# Fitting a nanobody to a plant glutaredoxin

The target is a glutaredoxin domain-containing protein from rosids. Its site combines an exposed strand with neighbouring loops and helices.

Target sequence: MEKISNLLEDKPVVIFSRSSCCMSHTIKSLISGYGANPTVYELDEMSNGPEIERALVELGCKPTVPAVFIGQQLIGGANQLMSLQVRNQLASLLRRAGAIWI

Starting nanobody (VHH): DVQLVESGGGLVQPGGSLRLSCVASGFPMRLALMGWVRQAPGKGLEWVSDIDNKGAAEYADSVKGRFAISRDNAKNTLYLQMNRLKPEDTAVYYCARHSYVDRYDPSRDSDIAGQGTQVTVSS

In silico complex, binder last:
Amino acid sequence: MEKISNLLEDKPVVIFSRSSCCMSHTIKSLISGYGANPTVYELDEMSNGPEIERALVELGCKPTVPAVFIGQQLIGGANQLMSLQVRNQLASLLRRAGAIWI
Amino acid sequence: DVQLVESGGGLVQPGGSLRLSCVASGFPMRLALMGWVRQAPGKGLEWVSDIDNKGAAEYADSVKGRFAISRDNAKNTLYLQMNRLKPEDTAVYYCARHSYVDRYDPSRDSDIAGQGTQVTVSS
């Protein structure tokens, strides 16, 4: 949906979450540890949160949060990020997006 | 109501060319890693190619140099140009939405929609 695209604009890393989700802190800490500065949207605090959640489902997010975008492209949730971390691929994705240098 | 609709398959002689198209609906393609997989008769799914939202493409060794993937995000459409086709390329070709884990892991799990498009390469 066009709403998600607007929220991603000019932001190298975006995390959609809910304020009750403890995995959001874990994901944010992992990405910040590389030197990136993720933008976090708490959907339960947004008036259009249900609309955004529906769009995340349509993009294939299961569960709908946390949902991580790097370089304006859906990467996935916690499992997908951890898989990329284990494969040593997360740093290169962040670098390609301009979220980190080195 | 996410949908991927493939077209452009057909019967072609060895050495010929075909261009496959895939129109996506229900999601903006520009947010997704998109690609092609194929299934030859009696075989499992084989990854063919994918392309990220910035146009960076990867290819299976069996098609590298012969196939070219491209995307038109404004039209929500994915393409596969297939040149110098061989009988081994005979398969049903499916458009797919991939994750980045799938790009780096050959045991891919992807959203495959529609019925695919048949490509038959035969003299």

Numbering is sequential along each chain, not by an antibody scheme. At the start, nanobody Leu31 and Asn53 hydrogen-bond along target residues Gly71 to Leu74, while nanobody Tyr100 lies against the target's Gln73, Ile75, Leu84 and Leu93. On the flanks, nanobody Asp52 forms a salt bridge with target Arg96, and nanobody Arg97 bonds to the backbone of target Glu58 and Leu59.

Nothing here is measured in a lab: the structures are predictions, and each effect is judged from the computed interface. Every mutation is in the nanobody, and each mutant is compared with the working design, the best so far.

## The target's N-terminus and strand

What happens with threonine in place of Pro28 and glycine in place of Asn53?

Result: Predicted binding is much weaker. Pro28 had rested on target Met1, and Asn53 had hydrogen-bonded to target Gly71, Gln72 and Gln73. The mutant cannot be placed reliably. Losing the asparagine's amide is a plausible cause, though either mutation could contribute.

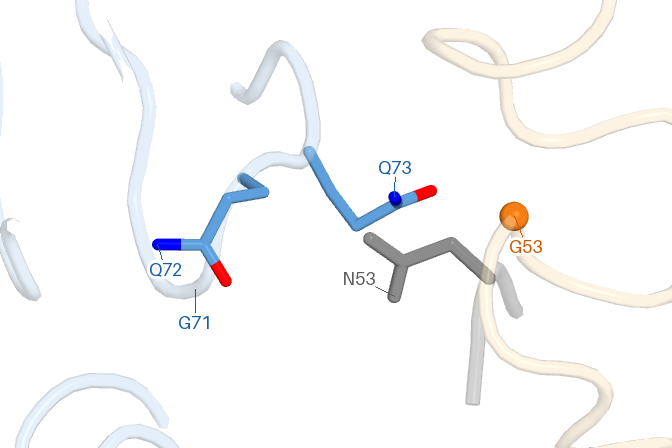
Glycine in place of Asn53 near target Gly71, Gln72 and Gln73, with the old side chain gray, the new one orange and target residues blue. Only one of the repeated predictions is pictured each time, with dashes for its possible hydrogen bonds; a bond that most other predictions lack is treated as absent in the text.

What about threonine in place of Arg30 and asparagine in place of Lys54?

Result: The pair weakens predicted binding. Arg30 had hydrogen-bonded to target Ser5, while Lys54 had grazed target Gly71 and Gln72. With no dependable structure for the mutant, the cause stays open.

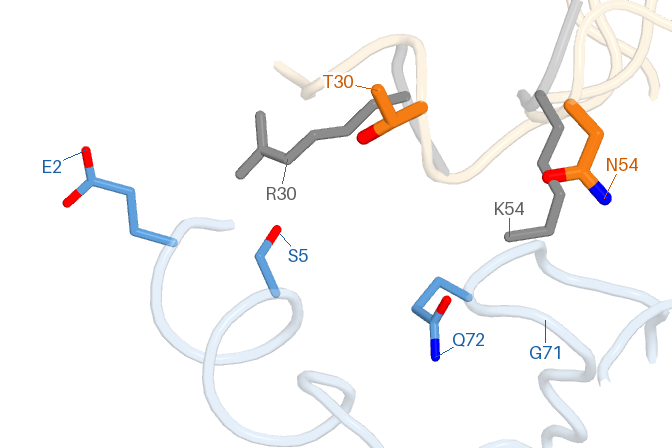
Threonine in place of Arg30 and asparagine in place of Lys54, near target Glu2, Ser5, Gly71 and Gln72.

How does glutamine in place of Arg30 fare alongside glutamate in place of Asp102?

Result: Predicted binding is stronger, and both mutations enter the working design. Gln30 gives up the bond to target Ser5 and only brushes that residue and target Gln72. Position 102 makes no lasting contact before or after, while nanobody Pro28 gains a contact with target Leu59. The loop may settle better, but neither mutation can take the credit alone.

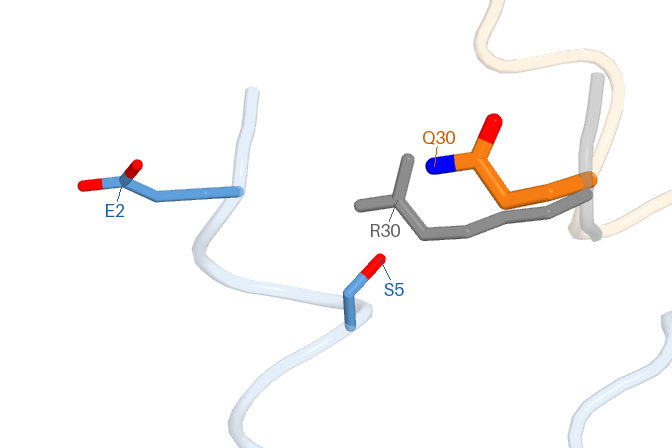
Glutamine in place of Arg30, near target Glu2 and Ser5.

## The centre of the site and its flanks

What does glycine in place of Tyr100 do?

Result: It makes predicted binding far weaker. The tyrosine had hydrogen-bonded to target Gln73 and covered target Ile75, Leu84 and Leu93; the mutant has no trustworthy placement. Glycine has no side chain to bury this greasy patch, which probably explains the loss.

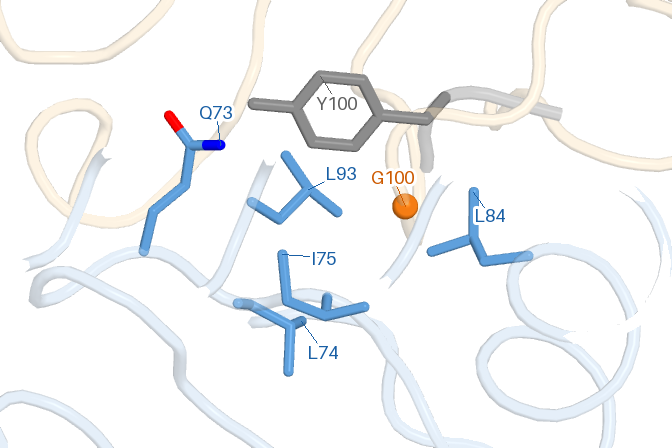
Glycine in place of Tyr100, laid onto the earlier design's pose, with target Gln73, Leu74, Ile75, Leu84 and Leu93.

And tyrosine in place of Leu33?

Result: Predicted binding is much weaker. Where leucine had only skimmed target Gln73, tyrosine hydrogen-bonds to it and also presses on target Ile75. However, nanobody Tyr100 loses its own bond to that glutamine, and nanobody Tyr104 leaves target Gln89. The new ring may compete with Tyr100 for the same surface.

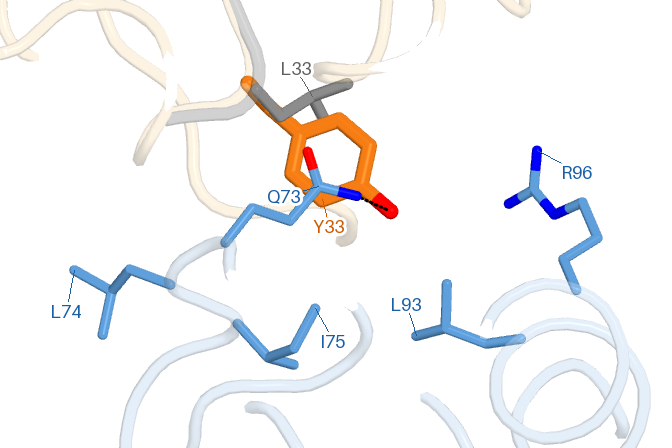
Tyrosine in place of Leu33, near target Gln73, Leu74, Ile75, Leu93 and Arg96.

What follows from histidine in place of Asp52 and glutamine in place of Tyr104?

Result: Far weaker binding is predicted, and the complex becomes uncertain. Histidine lacks the negative charge that had paired with target Arg96, and glutamine lacks the ring that had lain against target Arg87 and Gln89. Either loss could matter.

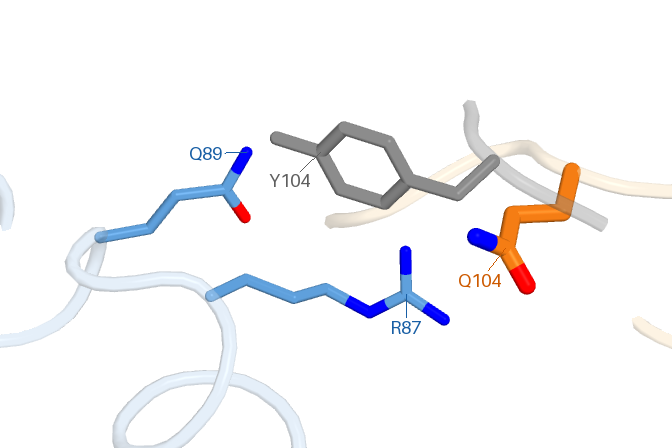
Glutamine in place of Tyr104, near target Arg87 and Gln89.

How does the design respond to glutamate in place of Pro28?

Result: Predicted binding weakens. Proline had touched target Leu59, whereas glutamate lies against target Lys3 and Ile4 and hydrogen-bonds to target Ile4 and Ser5. The nanobody shifts: its Leu31 gains contacts, but its Tyr100 loses the bond to target Gln73 and the contact with target Leu93. Gains at the rim seem to come at the centre's expense.

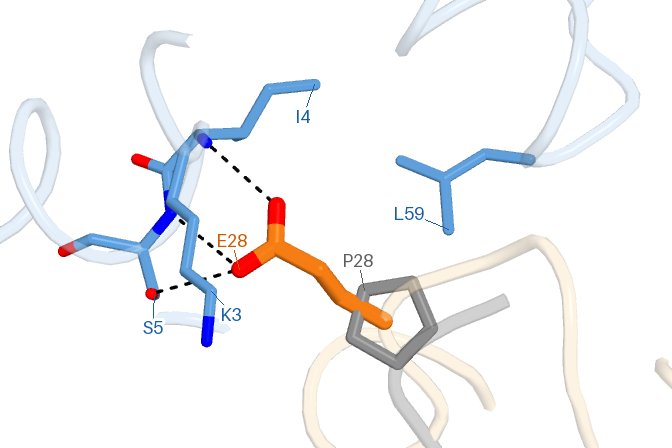
Glutamate in place of Pro28, near target Lys3, Ile4, Ser5 and Leu59.

What about alanine in place of Gly26 with isoleucine in place of Tyr104?

Result: This mutant is predicted to bind more weakly. Position 26 stays at the fringe, and Ile104 keeps contact with target Arg87 but not Gln89. Nanobody Arg97 also loses its bond to target Glu58 and its packing against target Leu59. Both flanks change, so the cause cannot be assigned.

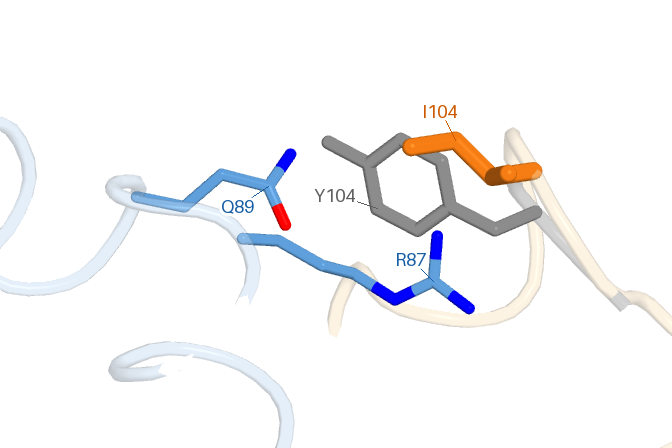
Isoleucine in place of Tyr104, near target Arg87 and Gln89.

## Between target Arg96 and Gly71

What comes of glutamine in place of Asp52 and glutamate in place of Tyr104?

Result: Predicted binding is much weaker, with no reliable arrangement of the two proteins. The charge that had met target Arg96 is gone, as is the ring against target Arg87 and Gln89. Glutamate could in principle pair with that nearby Arg87, but nothing here shows that it does.

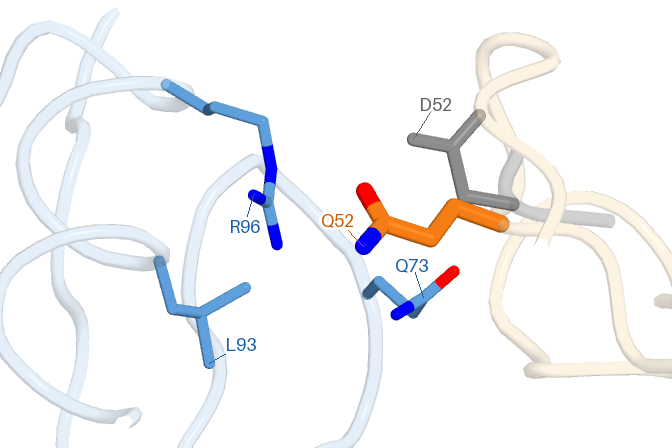
Glutamine in place of Asp52, near target Gln73, Leu93 and Arg96.

What do arginine in place of Lys54 and glutamate in place of Asp109 do?

Result: Together they greatly weaken predicted binding. Position 54 switches its hydrogen bond from the backbone of target Gly71 to that of target Arg96, and position 109 loses its bond to target Gln80. Nanobody Arg97 and Tyr104 also lose contacts, though Leu31 and Tyr100 gain some. Both charges are preserved, so side-chain length and shape probably matter.

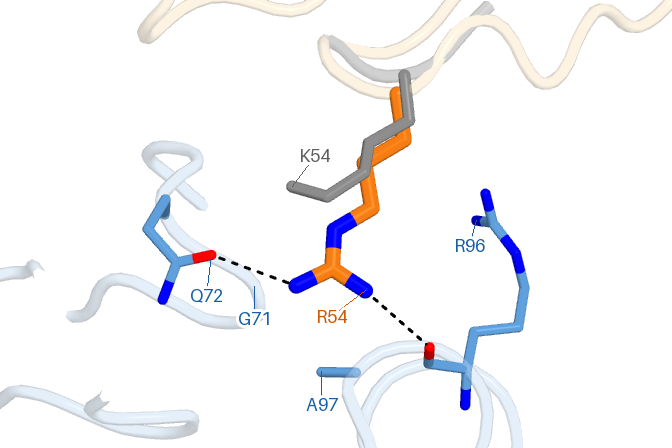
Arginine in place of Lys54, near target Gly71, Gln72, Arg96 and Ala97.

How does glutamine in place of Asp52 fare alone?

Result: Predicted binding is far weaker, and the nanobody's position is uncertain. This mutation is therefore damaging even with Tyr104 intact. A neutral, longer amide apparently cannot stand in for the carboxylate that had paired with target Arg96.

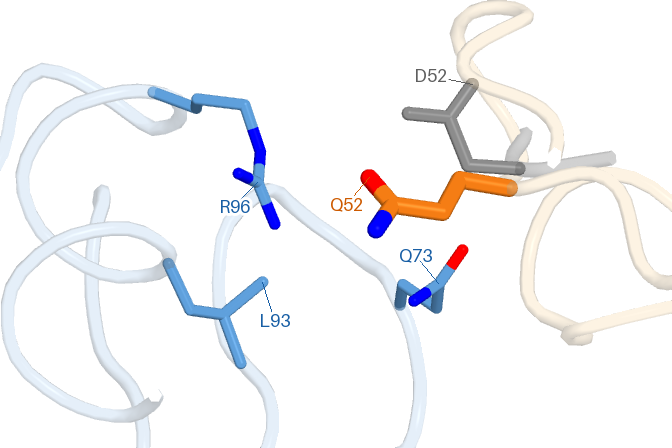
Glutamine in place of Asp52, beside target Gln73, Leu93 and Arg96.

And arginine in place of Asn53 with threonine in place of Lys54?

Result: The prediction is for much weaker binding. Both original residues had bonded to the backbone of target Gly71, with Asn53 also engaging target Gln72 and Gln73. No credible complex emerges. Arginine may be too long for this close approach, but its effect is not isolated.

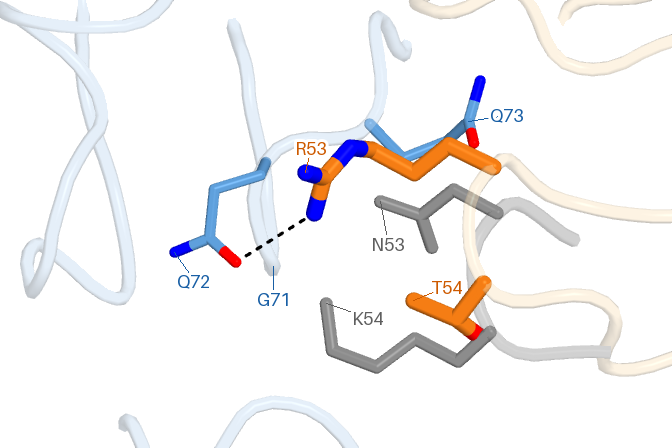
Arginine in place of Asn53 and threonine in place of Lys54, near target Gly71, Gln72 and Gln73.

## Target Leu59 and the neighbouring strand

What happens with leucine in place of both Phe27 and Pro28?

Result: Predicted binding is weaker. Both rings had rested on target Leu59. Leu27 now hardly reaches it, while Leu28 lies against target Met1 and Glu58 and forms a backbone hydrogen bond with the latter. Nanobody Val101 gains contact with target Ser83, but nanobody Lys54 loses its bond to target Gly71. Uncovering the target leucine may outweigh the gains.

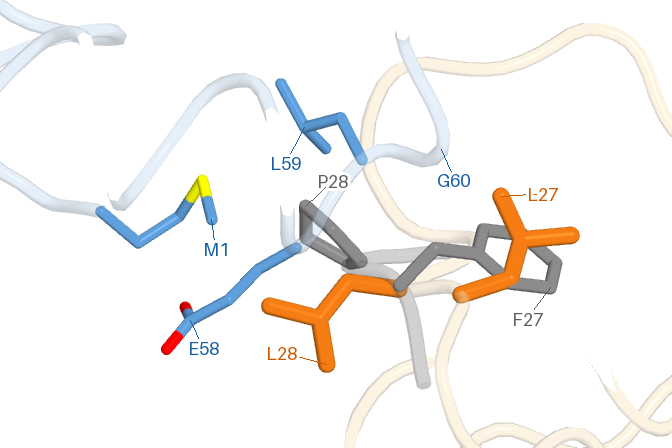
Leucine in place of Phe27 and Pro28, with the old binder laid onto the new pose, near target Met1, Glu58, Leu59 and Gly60.

What does alanine in place of Leu33 do?

Result: It leaves predicted binding much weaker. Either residue only grazes target Gln73, yet nanobody Tyr100 loses its bond to that residue and its contact with target Ile75. Nanobody Pro28 also leaves target Leu59. Leu33 may act indirectly, by supporting the binding loops.

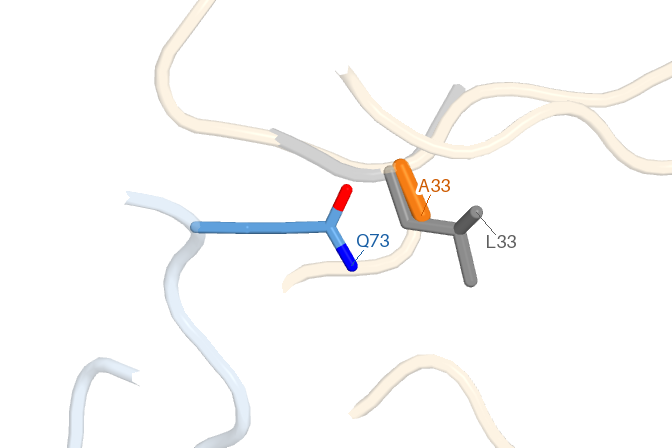
Alanine in place of Leu33, near target Gln73.

And valine in place of Leu33?

Result: Again, predicted binding is far weaker. The mutant cannot be positioned with any certainty, and leucine's faint contact with target Gln73 does not explain why. Since tyrosine, alanine and valine all fare badly, leucine's particular size and shape seem important.

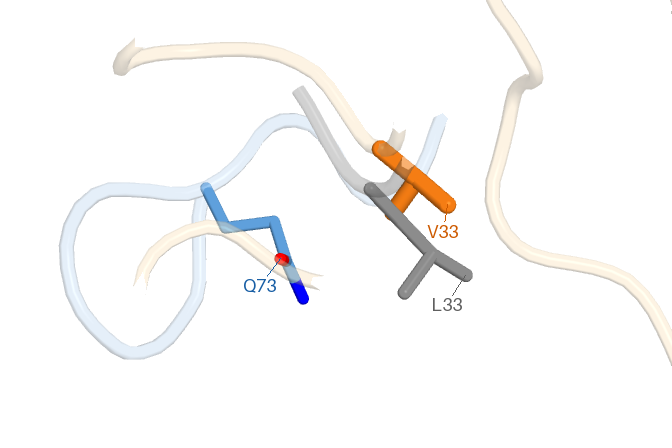
Valine in place of Leu33, near target Gln73.

How does leucine in place of Asn53 fare?

Result: Much weaker binding is predicted, without a dependable complex. Leucine is close to asparagine in size, but its side chain cannot hydrogen-bond to the backbone of target Gly71 and Gln72. This single mutation suggests that the amide is what counts.

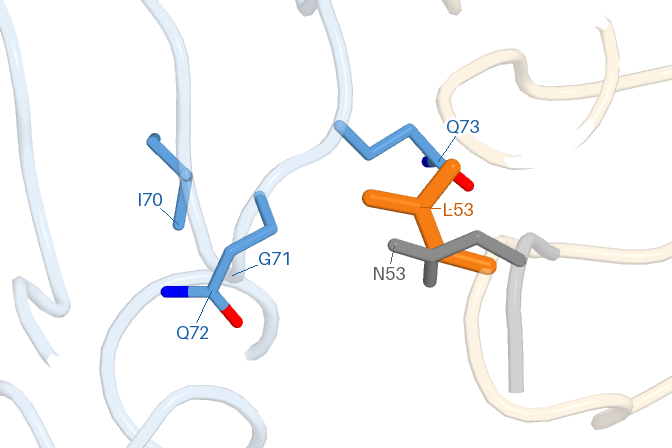
Leucine in place of Asn53, laid onto the earlier design's pose, with target Ile70, Gly71, Gln72 and Gln73.

What about leucine in place of Ala32?

Result: Predicted binding strengthens, and Leu32 joins the working design. Alanine had only brushed target Gln73, whereas leucine nestles against target Leu59 and Leu74. Nanobody Pro28 and Arg97 stop packing against that Leu59, so the new side chain appears to take over the job, bridging hydrophobic residues of the helix and strand.

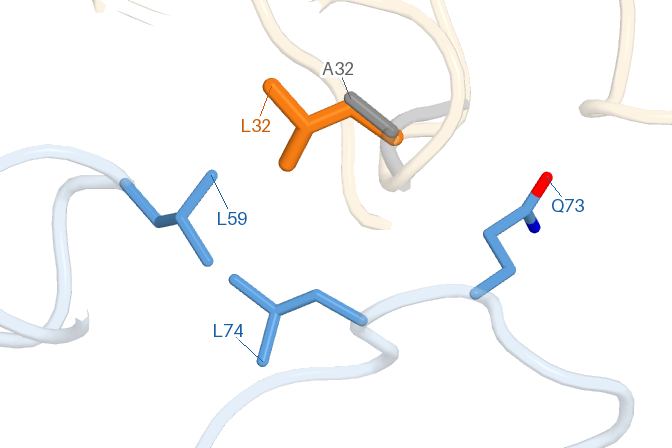
Leucine in place of Ala32, near target Leu59, Gln73 and Leu74.

## The helical surface from target Arg87 to Arg96

What follows from arginine in place of Ala56 and glycine in place of Tyr104?

Result: Predicted binding is much weaker. Ala56 had no persistent contact, but Arg56 lies against target Arg96, bringing positive charges together. Gly104 loses the tyrosine's contacts with target Arg87 and Gln89. Repulsion and lost packing could both contribute.

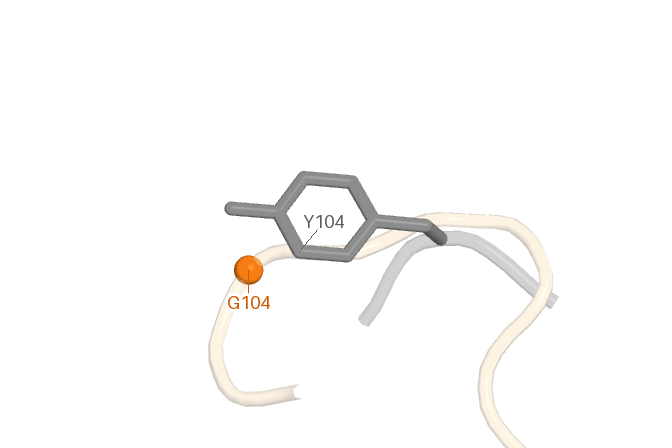
Glycine in place of Tyr104, with the old binder laid onto the new pose and no target residue close enough to draw.

How does the design respond to leucine in place of Asp52?

Result: Its predicted binding becomes far weaker. In the current working design, Asp52 only skims target Gln73 and Arg96; leucine presses on both, plus target Leu93 and Ala97. Other contacts appear too, but nanobody Asn53 loses its bonds to target Gly71 and Gln72, and nanobody Leu32 leaves target Leu59. Aspartate may thus matter for accommodating its neighbours as well as for its charge.

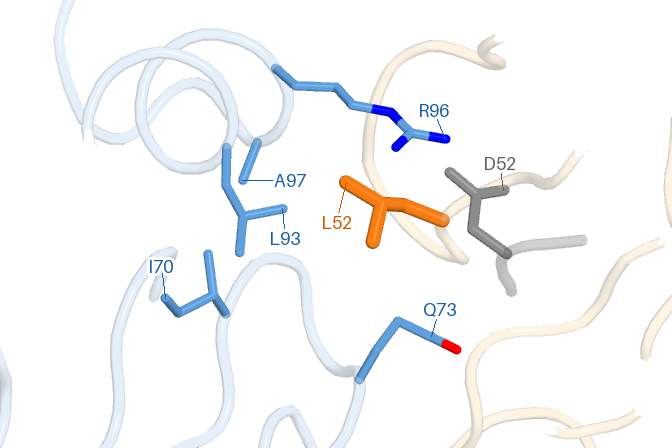
Leucine in place of Asp52, near target Ile70, Gln73, Leu93, Arg96 and Ala97.

## What the target wants

The best design carries glutamine in place of Arg30, leucine in place of Ala32 and glutamate in place of Asp102. Its predicted binding is much stronger than that of the starting nanobody, and its interface is modelled with confidence.

Final sequence: DVQLVESGGGLVQPGGSLRLSCVASGFPMQLLLMGWVRQAPGKGLEWVSDIDNKGAAEYADSVKGRFAISRDNAKNTLYLQMNRLKPEDTAVYYCARHSYVERYDPSRDSDIAGQGTQVTVSS

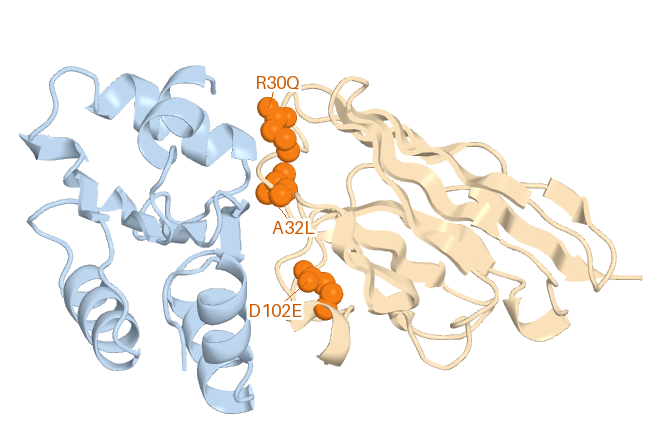
The whole final complex, with the target pale blue, the nanobody pale orange and side chains that differ from the start as orange spheres.

The predictions favor a binder that hydrogen-bonds along target Gly71 to Leu74, here through the small amide of Asn53, through Lys54 and through the backbone of Leu31. They also favor hydrophobic cover on both sides of that strand: a leucine at binder position 32 against target Leu59 and Leu74, and a tyrosine at position 100 that covers target Ile75 and Leu93 while bonding to target Gln73.

Around this core, they favor keeping the binder's Asp52 near target Arg96 and its Leu33 as a likely support. Binder Arg97 bonds to the backbone of target Glu58 and Leu59, though it is never mutated. Binder Tyr104 seems to suit target Arg87 and Gln89, though it is only ever changed alongside another residue.

The predictions argue against resizing binder position 33, replacing Asp52 or Asn53, stripping the ring from position 100 and, more tentatively, placing positive charge beside target Arg96. They also disfavor extra contacts that cost the central hydrogen bonds of binder Asn53 or Tyr100.